Biochemist: What stands out at this site is a tryptophan near the C-terminal end of the target, in a tail that also carries a phenylalanine and a histidine. The target is a PRC-barrel domain-containing protein from Thermoplasma, and the binder is a 90-residue helical miniprotein.

Target: MMDFYSRLIEKPVMSSSGEIIGHVKNFSIDEKWNIVTMIASPASKKYENLPTDDDGNFLIPMANVNVGKDAIVVMNIESIKRSVKQDQGIDPQWFHQ
Starting binder: MPRLSFARLLRMVLGVLSAVLQAAARRARRAGRRPRRSKRRLIMSDIMRMVEVAERAGAGDPEEAYEAFMRDPELAEILDELAADVERGQ

The predicted pose of the binder on its target:
Amino acid sequence: MMDFYSRLIEKPVMSSSGEIIGHVKNFSIDEKWNIVTMIASPASKKYENLPTDDDGNFLIPMANVNVGKDAIVVMNIESIKRSVKQDQGIDPQWFHQ
Amino acid sequence: MPRLSFARLLRMVLGVLSAVLQAAARRARRAGRRPRRSKRRLIMSDIMRMVEVAERAGAGDPEEAYEAFMRDPELAEILDELAADVERGQ
Repeated sequence: MMDFYSRLIEKPVMSSSGEIIGHVKNFSIDEKWNIVTMIASPASKKYENLPTDDDGNFLIPMANVNVGKDAIVVMNIESIKRSVKQDQGIDPQWFHQ
Repeated sequence: MPRLSFARLLRMVLGVLSAVLQAAARRARRAGRRPRRSKRRLIMSDIMRMVEVAERAGAGDPEEAYEAFMRDPELAEILDELAADVERGQ
């Protein structure tokens, strides 16, 4: 359901230590409608080593995302670099292989 | 005319994406190229816009939805870029 998108846009994104990382901007999905990557606008230069899109937004795998009541918490930040490389764009064979 | 459910609109969107990707892949192969992965990610805000545009136009099938998308400048650019990325193949 797209309710997930509406509820989470602009929510703060925090590290597990409670430091602000940024704010939810968008999500990417795969061909099966699984949400795979959270796209977050940056609020801190401390996390410059996170993968980014061309606009400088953080690319955070949903596997690292824990949705809390008032904020989104990112877990295992050090593991993020490998996971995001798998979300490299739309494969023309996704819908009919 | 009755409004389509969200699930039906979403299936139309997927139908359009499938047709665009497959047509671009066929063009690449006929030119002797291997179709490539598009640089563009499938982004929820773009999908929501496609659903909204298809609903507003009263589209009843993927062909009608595609025509509505191509009248929207932002969606037309997305679909053209997606096709161009795939067709470019090296």

Structural biologist: That tryptophan is W94, beside F95 and H96. Around the tail lie greasy strand residues such as F27 and I29, and acids such as D87 and D91. Everything here is computed, not measured: the structures are models, and each change in binding is a prediction model's score for the modelled interface. The starting binder can't be placed on the target with confidence, so its contacts are unknown.

Biochemist: Start with R11G/K39R/I43S. R11 is in helix 1; K39 and I43 are in the loop before helix 2. None has a known contact. Could you give me your best estimate of whether this strengthens, weakens or preserves binding to the target?

Structural biologist: Weakens, by this estimate, and the variant has no reliable placement either. I43S trades a greasy side chain for a small polar one, which may hurt, but three mutations share the result.

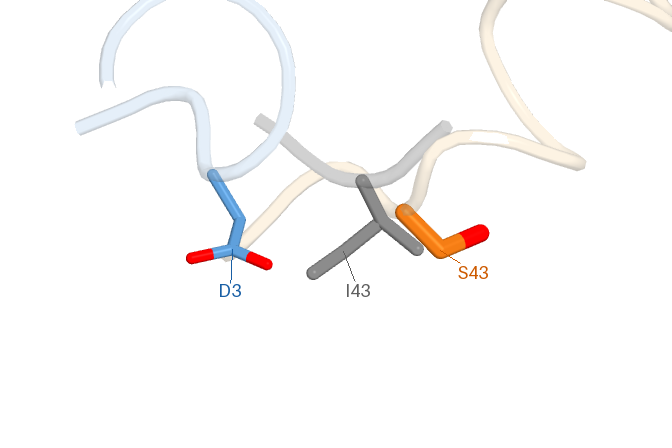
I43S near the target's D3, with the old side chain gray, the new one orange and the target blue. Throughout, dashed lines are the polar contacts of just the one model drawn; the text follows the consensus of the predictions, so the two can differ.

Biochemist: Next, S38L/L42F on the same parent, both in that loop, again with no known contacts. Which binds the target more strongly, variant or parent?

Structural biologist: The parent, by prediction. The variant's placement is still unreliable. Phenylalanine is bulkier than leucine and may fit poorly at 42, though S38L could equally be to blame.

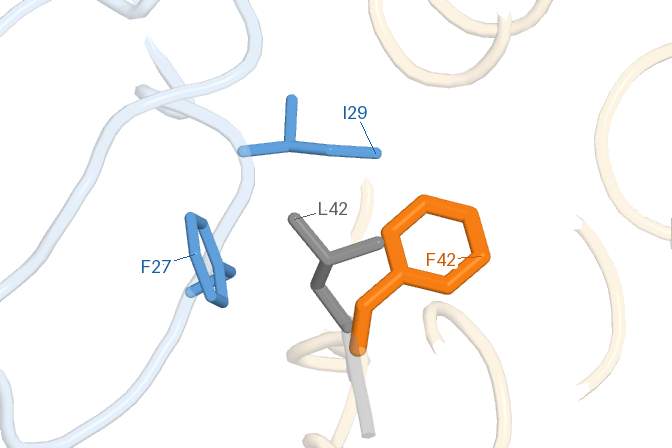
L42F near the target's F27 and I29.

Biochemist: Now a single mutation, R37E, in the loop, where the old arginine has no known contact. Would it tighten or loosen the grip on the target?

Structural biologist: Loosen it, by prediction, and here one mutation carries the whole effect. No contacts can be trusted, but a negative charge probably suits a site with several acids less well than a positive one.

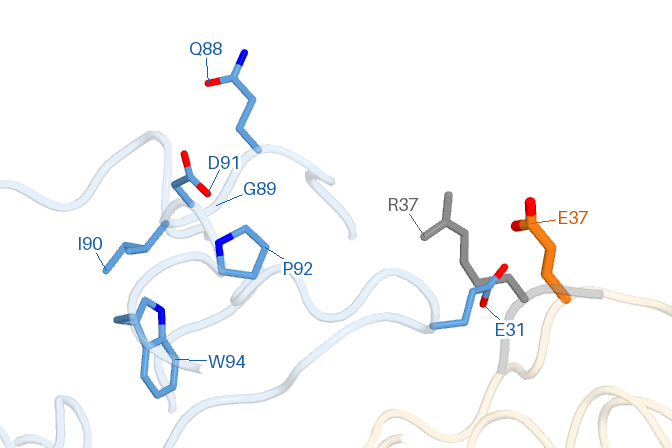
R37E with the target's E31, Q88, I90, D91 and W94 among the residues drawn.

Biochemist: S38I/M44K/I47K changes the loop and puts two lysines into helix 2. The old contacts are still unknown. In what direction, if any, would it move binding to the target?

Structural biologist: Downward, by prediction, with no dependable placement. Two greasy side chains become charged, a likely cost if that helix faces greasy target residues. The set can't say which mutation matters most.

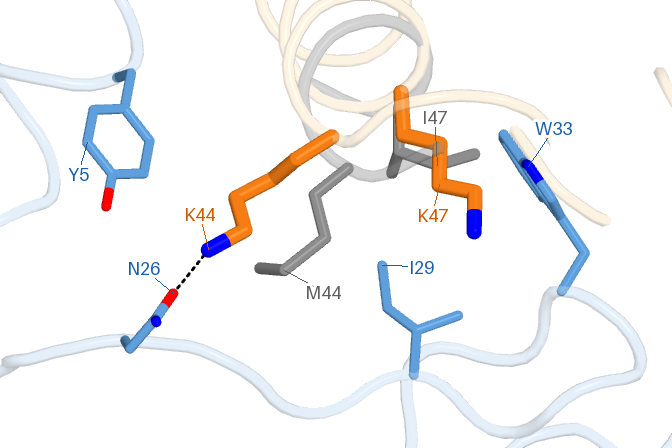
M44K and I47K near the target's Y5, N26, I29 and W33.

Biochemist: Q22R/S38L pairs a helix 1 position with the loop, still on the starting binder, so the old contacts are unknown. Does it strengthen, weaken or preserve binding?

Structural biologist: Preserves it, by this estimate. L38 now rests against the target's E31, while R22 finds no lasting partner. A greasy side chain beside an acid is a weak match, which may be why the new contact brings no predicted gain.

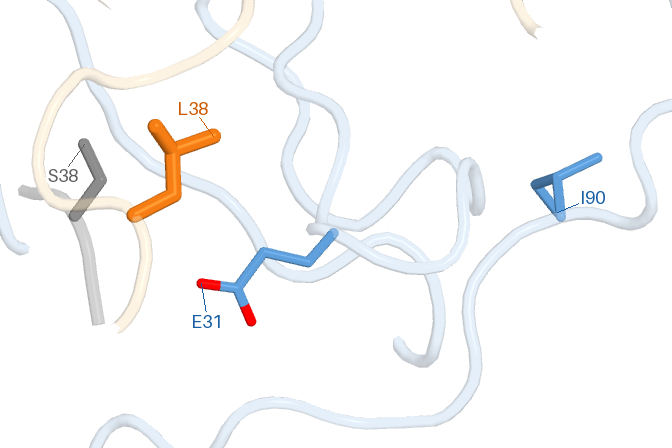
S38L near the target's E31 and I90.

Biochemist: Rank F6W/R11G/M44S against the running best. F6 and R11 are in helix 1, M44 is in helix 2, and the parent's contacts remain unknown.

Structural biologist: The parent is predicted to bind more strongly, and the variant can't be placed confidently. Serine gives up methionine's greasy bulk at 44, a plausible loss, but the other two mutations are not ruled out.

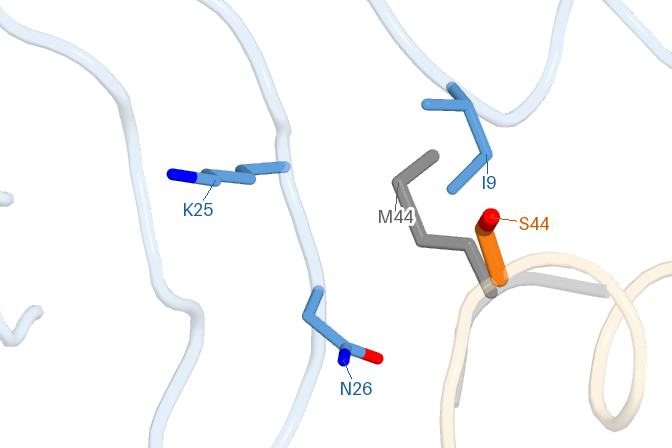
M44S near the target's I9, K25 and N26.

Biochemist: I43L stands alone: one greasy loop residue for another of the same size, with the old contact unknown. Would it tighten or loosen the grip?

Structural biologist: Tighten it, by prediction, so I43L is carried into the parent. L43 now sits against the target's S28. The two side chains differ only in shape, so leucine's may simply fit better.

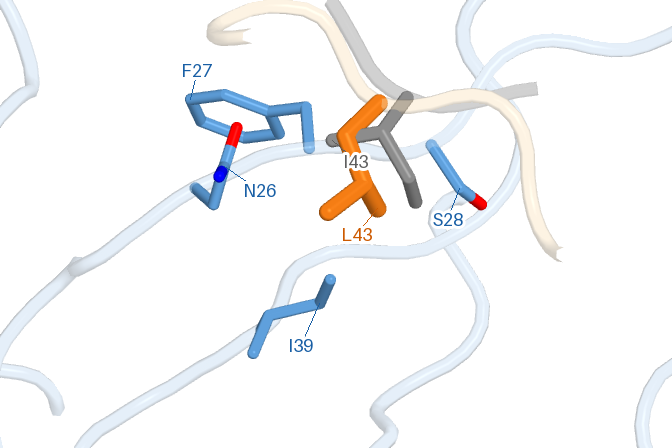
I43L near the target's N26, F27, S28 and I39.

Biochemist: On that new parent, Q22R/K39R. Q22 only grazes the target's F95 and Q97, and K39 has no lasting contact. In what direction would binding move?

Structural biologist: Upward, by prediction, and both mutations join the parent. R22 now lies firmly against F95, while R39 still has no stable partner. Arginine's flat, charged end can stack well on an aromatic ring, which may explain part of the gain.

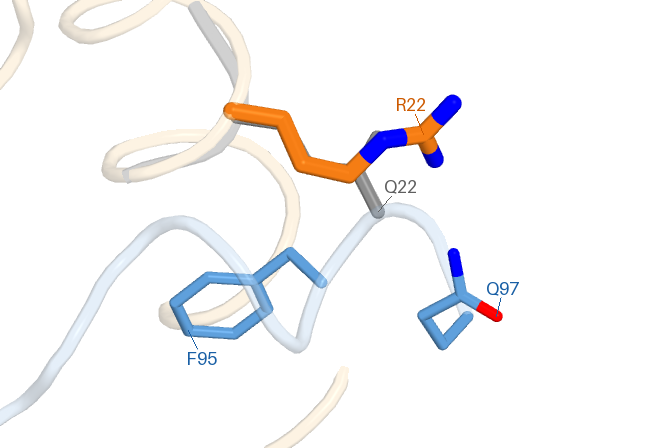
Q22R near the target's F95 and Q97.

Biochemist: A7L/R22K keeps the positive charge at 22 but changes its shape. A7, also in helix 1, touches nothing lasting, and R22 holds F95. Strengthens, weakens or preserves?

Structural biologist: Weakens, by this estimate. K22 loses F95, and L7 gains nothing. Lysine lacks arginine's flat end, so charge alone may not be enough here, though A7L shares the result.

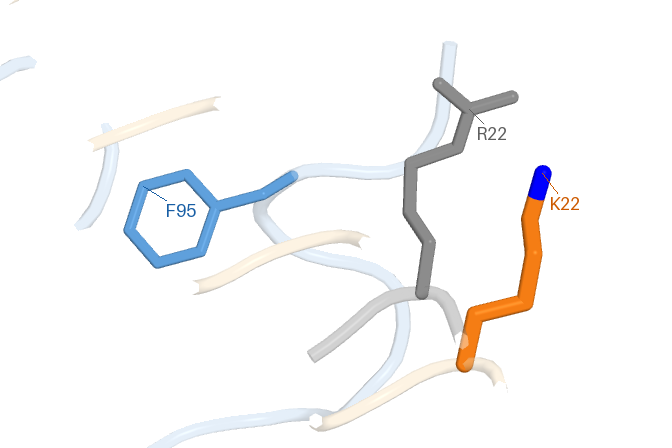
R22K near the target's F95.

Biochemist: A23P/D85S changes helix 1 and helix 4 at two positions without steady target contacts. Which ranks higher, variant or parent?

Structural biologist: The variant appears stronger in the prediction, and both mutations are kept. Neither new residue touches the target steadily. Elsewhere, the backbone of the binder's R40 now hydrogen-bonds with that of the target's I90. The contacts don't show how the mutations would cause that.

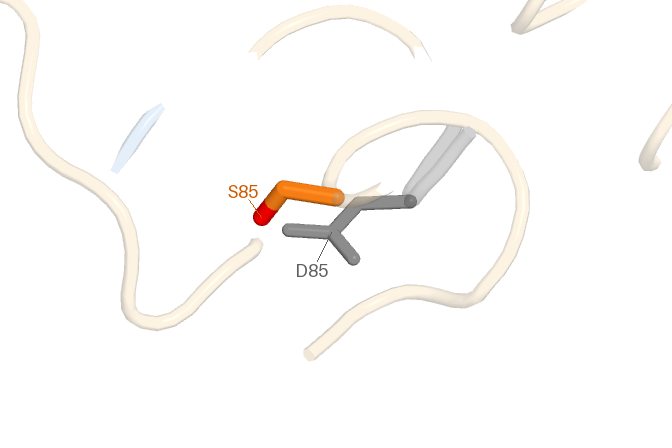
D85S, with no target residue close enough to be drawn.

Biochemist: R29L/R39K removes one positive charge and keeps the other. R29, in helix 1, rests on the target's H96; R39, in the loop, just brushes D54. Tighter or looser?

Structural biologist: Neither, likely; the prediction puts them level, and the parent stays. L29 still rests on H96, and K39 loses the faint touch on D54. Leucine can evidently fill the same space in the model, which may be why little changes.

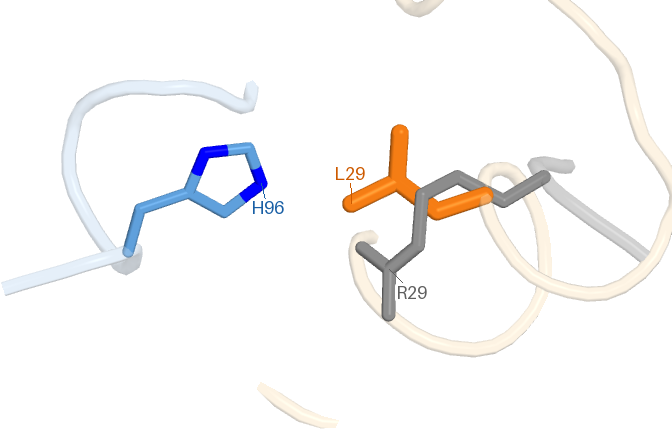
R29L near the target's H96.

Biochemist: L17H/S38Y/R41Y is a bigger step. L17, in helix 1, lightly meets the target's W33. In the loop, S38 pairs backbone to backbone with I90, and R41 lies against S28 and L59. Which way does binding move?

Structural biologist: Downward, and by a large margin in the prediction; the binder can no longer be placed with confidence. R41Y removes a positive charge close to acids such as D87, one possible cause among three mutations.

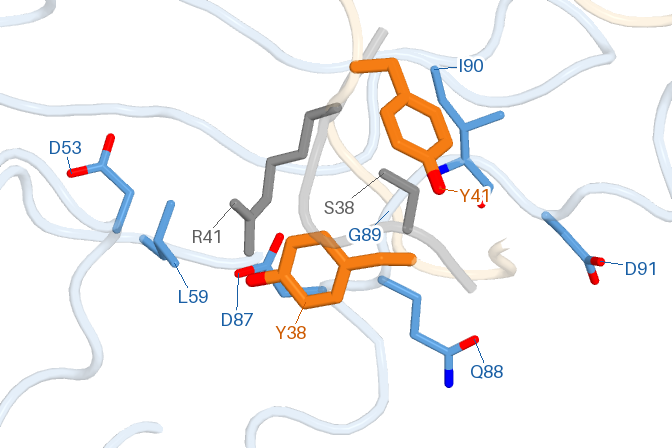
R41Y and S38Y, laid onto the earlier pose, near the target's D53, L59, D87, I90 and D91.

Biochemist: M12L/F69L/A83R touches helices 1, 3 and 4, at positions with no steady target contact. Strengthens, weakens or preserves?

Structural biologist: Strengthens, by this estimate, and all three are carried forward. The new residues themselves meet nothing on the target, but L82, next to the mutated 83, now packs against I90. That greasy contact may help; which mutation brings it about is unclear.

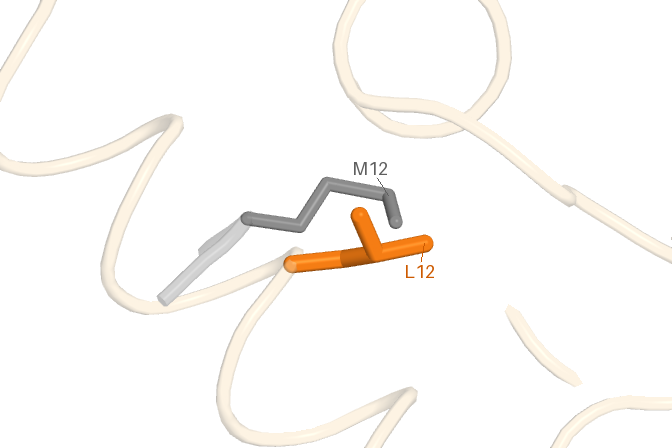
M12L, with no target residue close enough to be drawn.

Biochemist: Rank R39E/M44E/L82A against this parent. R39 now has a salt bridge with the target's D91, and its side chain hydrogen-bonds to the backbone of I90. M44 sits among M1, Y5, F27 and I29, with a backbone pairing to F27. L82 covers I90.

Structural biologist: The parent is predicted to bind far more strongly, and the variant loses its confident placement. Glutamate at 39 would face D91 with like charge, and at 44 it would put charge among greasy residues. Either could be costly, and L82A may add to it.

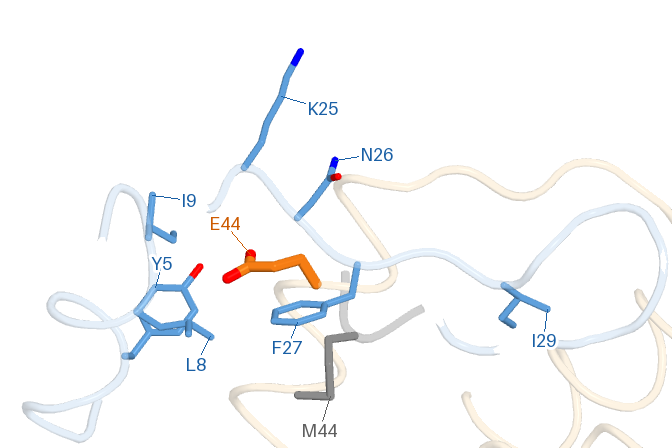
M44E near the target's Y5, L8, N26, F27 and I29.

Biochemist: M44L tests that helix 2 position alone, staying greasy. The old methionine has the contacts just listed. Does it tighten or loosen the grip?

Structural biologist: Loosen it, by prediction. L44 keeps every one of those contacts and adds I35, and M48 reaches M1. Yet P35 leaves P92, L43 leaves S28, and R41 drops its hydrogen bond to the backbone of D87. Leucine's branched shape may shift the binder slightly, costing more than it gains.

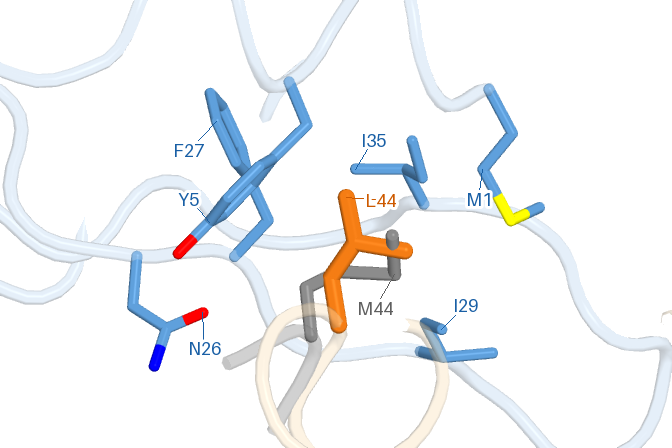
M44L near the target's M1, Y5, F27, I29 and I35.

Biochemist: M1P/F6G/M70R changes the binder's first residue, helix 1 and helix 3. F6 packs against the target's M2; M1 and M70 have no steady contact. In what direction does binding move?

Structural biologist: Upward, by prediction, so all three enter the parent. G6 scarcely meets M2, but V51 in helix 2 now does. L42 also lets go of I90, so the contacts don't clearly explain the gain.

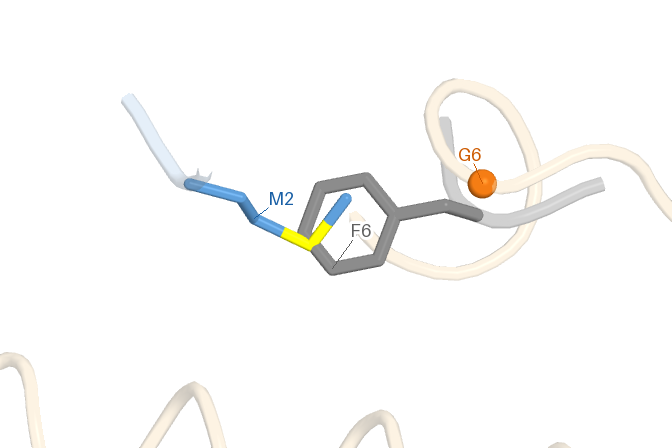
F6G near the target's M2.

Biochemist: A28M/S45Q enlarges two side chains. A28, in helix 1, sits against the target's P92. S45, in helix 2, touches Y5 and makes two hydrogen bonds to N26, one of them from its backbone. Strengthens, weakens or preserves?

Structural biologist: Weakens, and heavily, by this estimate. M28 has no steady contact, and Q45 keeps only its backbone bond and some packing on N26. R29 loses its hold on P92 and Q93, while R37 gains contacts with Q88, G89 and D91. Extra bulk at one or both positions may push the binder out of place.

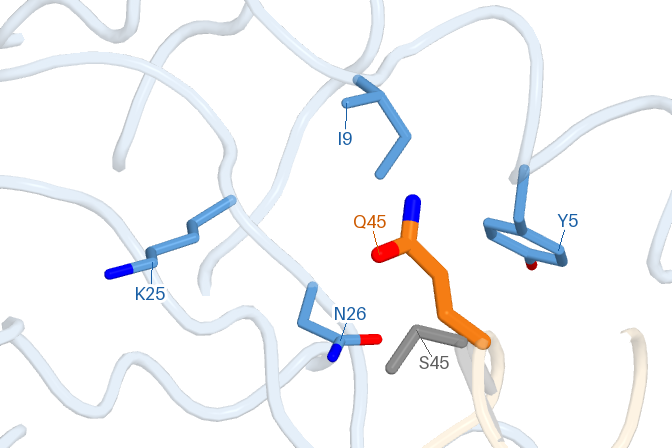
S45Q near the target's Y5, I9, K25 and N26.

Biochemist: Which design comes out on top?

Structural biologist: The parent of that last variant. It is the starting binder plus I43L, Q22R/K39R, A23P/D85S, M12L/F69L/A83R and M1P/F6G/M70R, and it is predicted to bind far better than the start.

Final binder: PPRLSGARLLRLVLGVLSAVLRPAARRARRAGRRPRRSRRRLLMSDIMRMVEVAERAGAGDPEEAYEALRRDPELAEILDELRASVERGQ

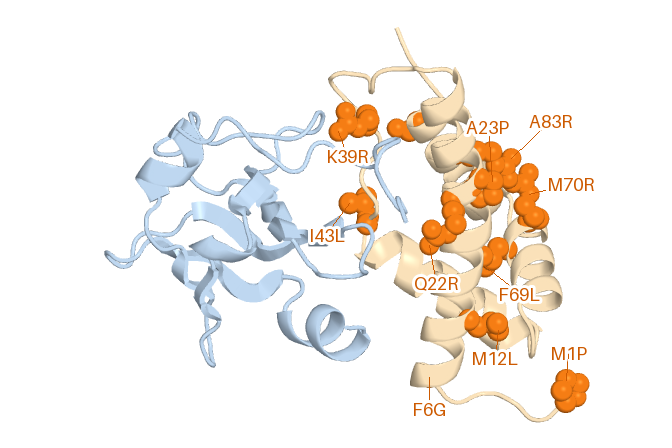
The whole final complex, target pale blue and binder pale orange, with side chains that differ from the start as orange spheres.

Biochemist: So what does this target want from a binder?

Structural biologist: The predictions favor three things. The first is arginine along the target's tail. R22 stacks on F95, R29 hydrogen-bonds to the backbone of P92 and W94, and R39 pairs with D91. Lysine looks poorer at 22, but at 29 and 39 the joint swap to leucine and lysine came out level, so those two are less strict. Small alanines at 25 and 28 leave room for P92.

The second is a loop that pairs by its backbone, through R39 with Q88, R40 with I90 and L42 with I29.

The third is a greasy face on helix 2 and the residues just before it. L43 meets N26 and S28, M44 sits among M1, Y5, F27 and I29, I47 covers I29, and M48 and V51 reach M2. S45 stays small and polar beside Y5 and N26. From helix 4, L82 and V86 cover I90.

Biochemist: And what should a designer avoid?

Structural biologist: The clearest warnings come from single mutations: an acid at 37, and even leucine in place of methionine at 44. Charged or polar residues at 44, serine at 43, and bulk at 28 or 45 also look unfavorable, but each was tried only alongside other mutations, so hold those more loosely.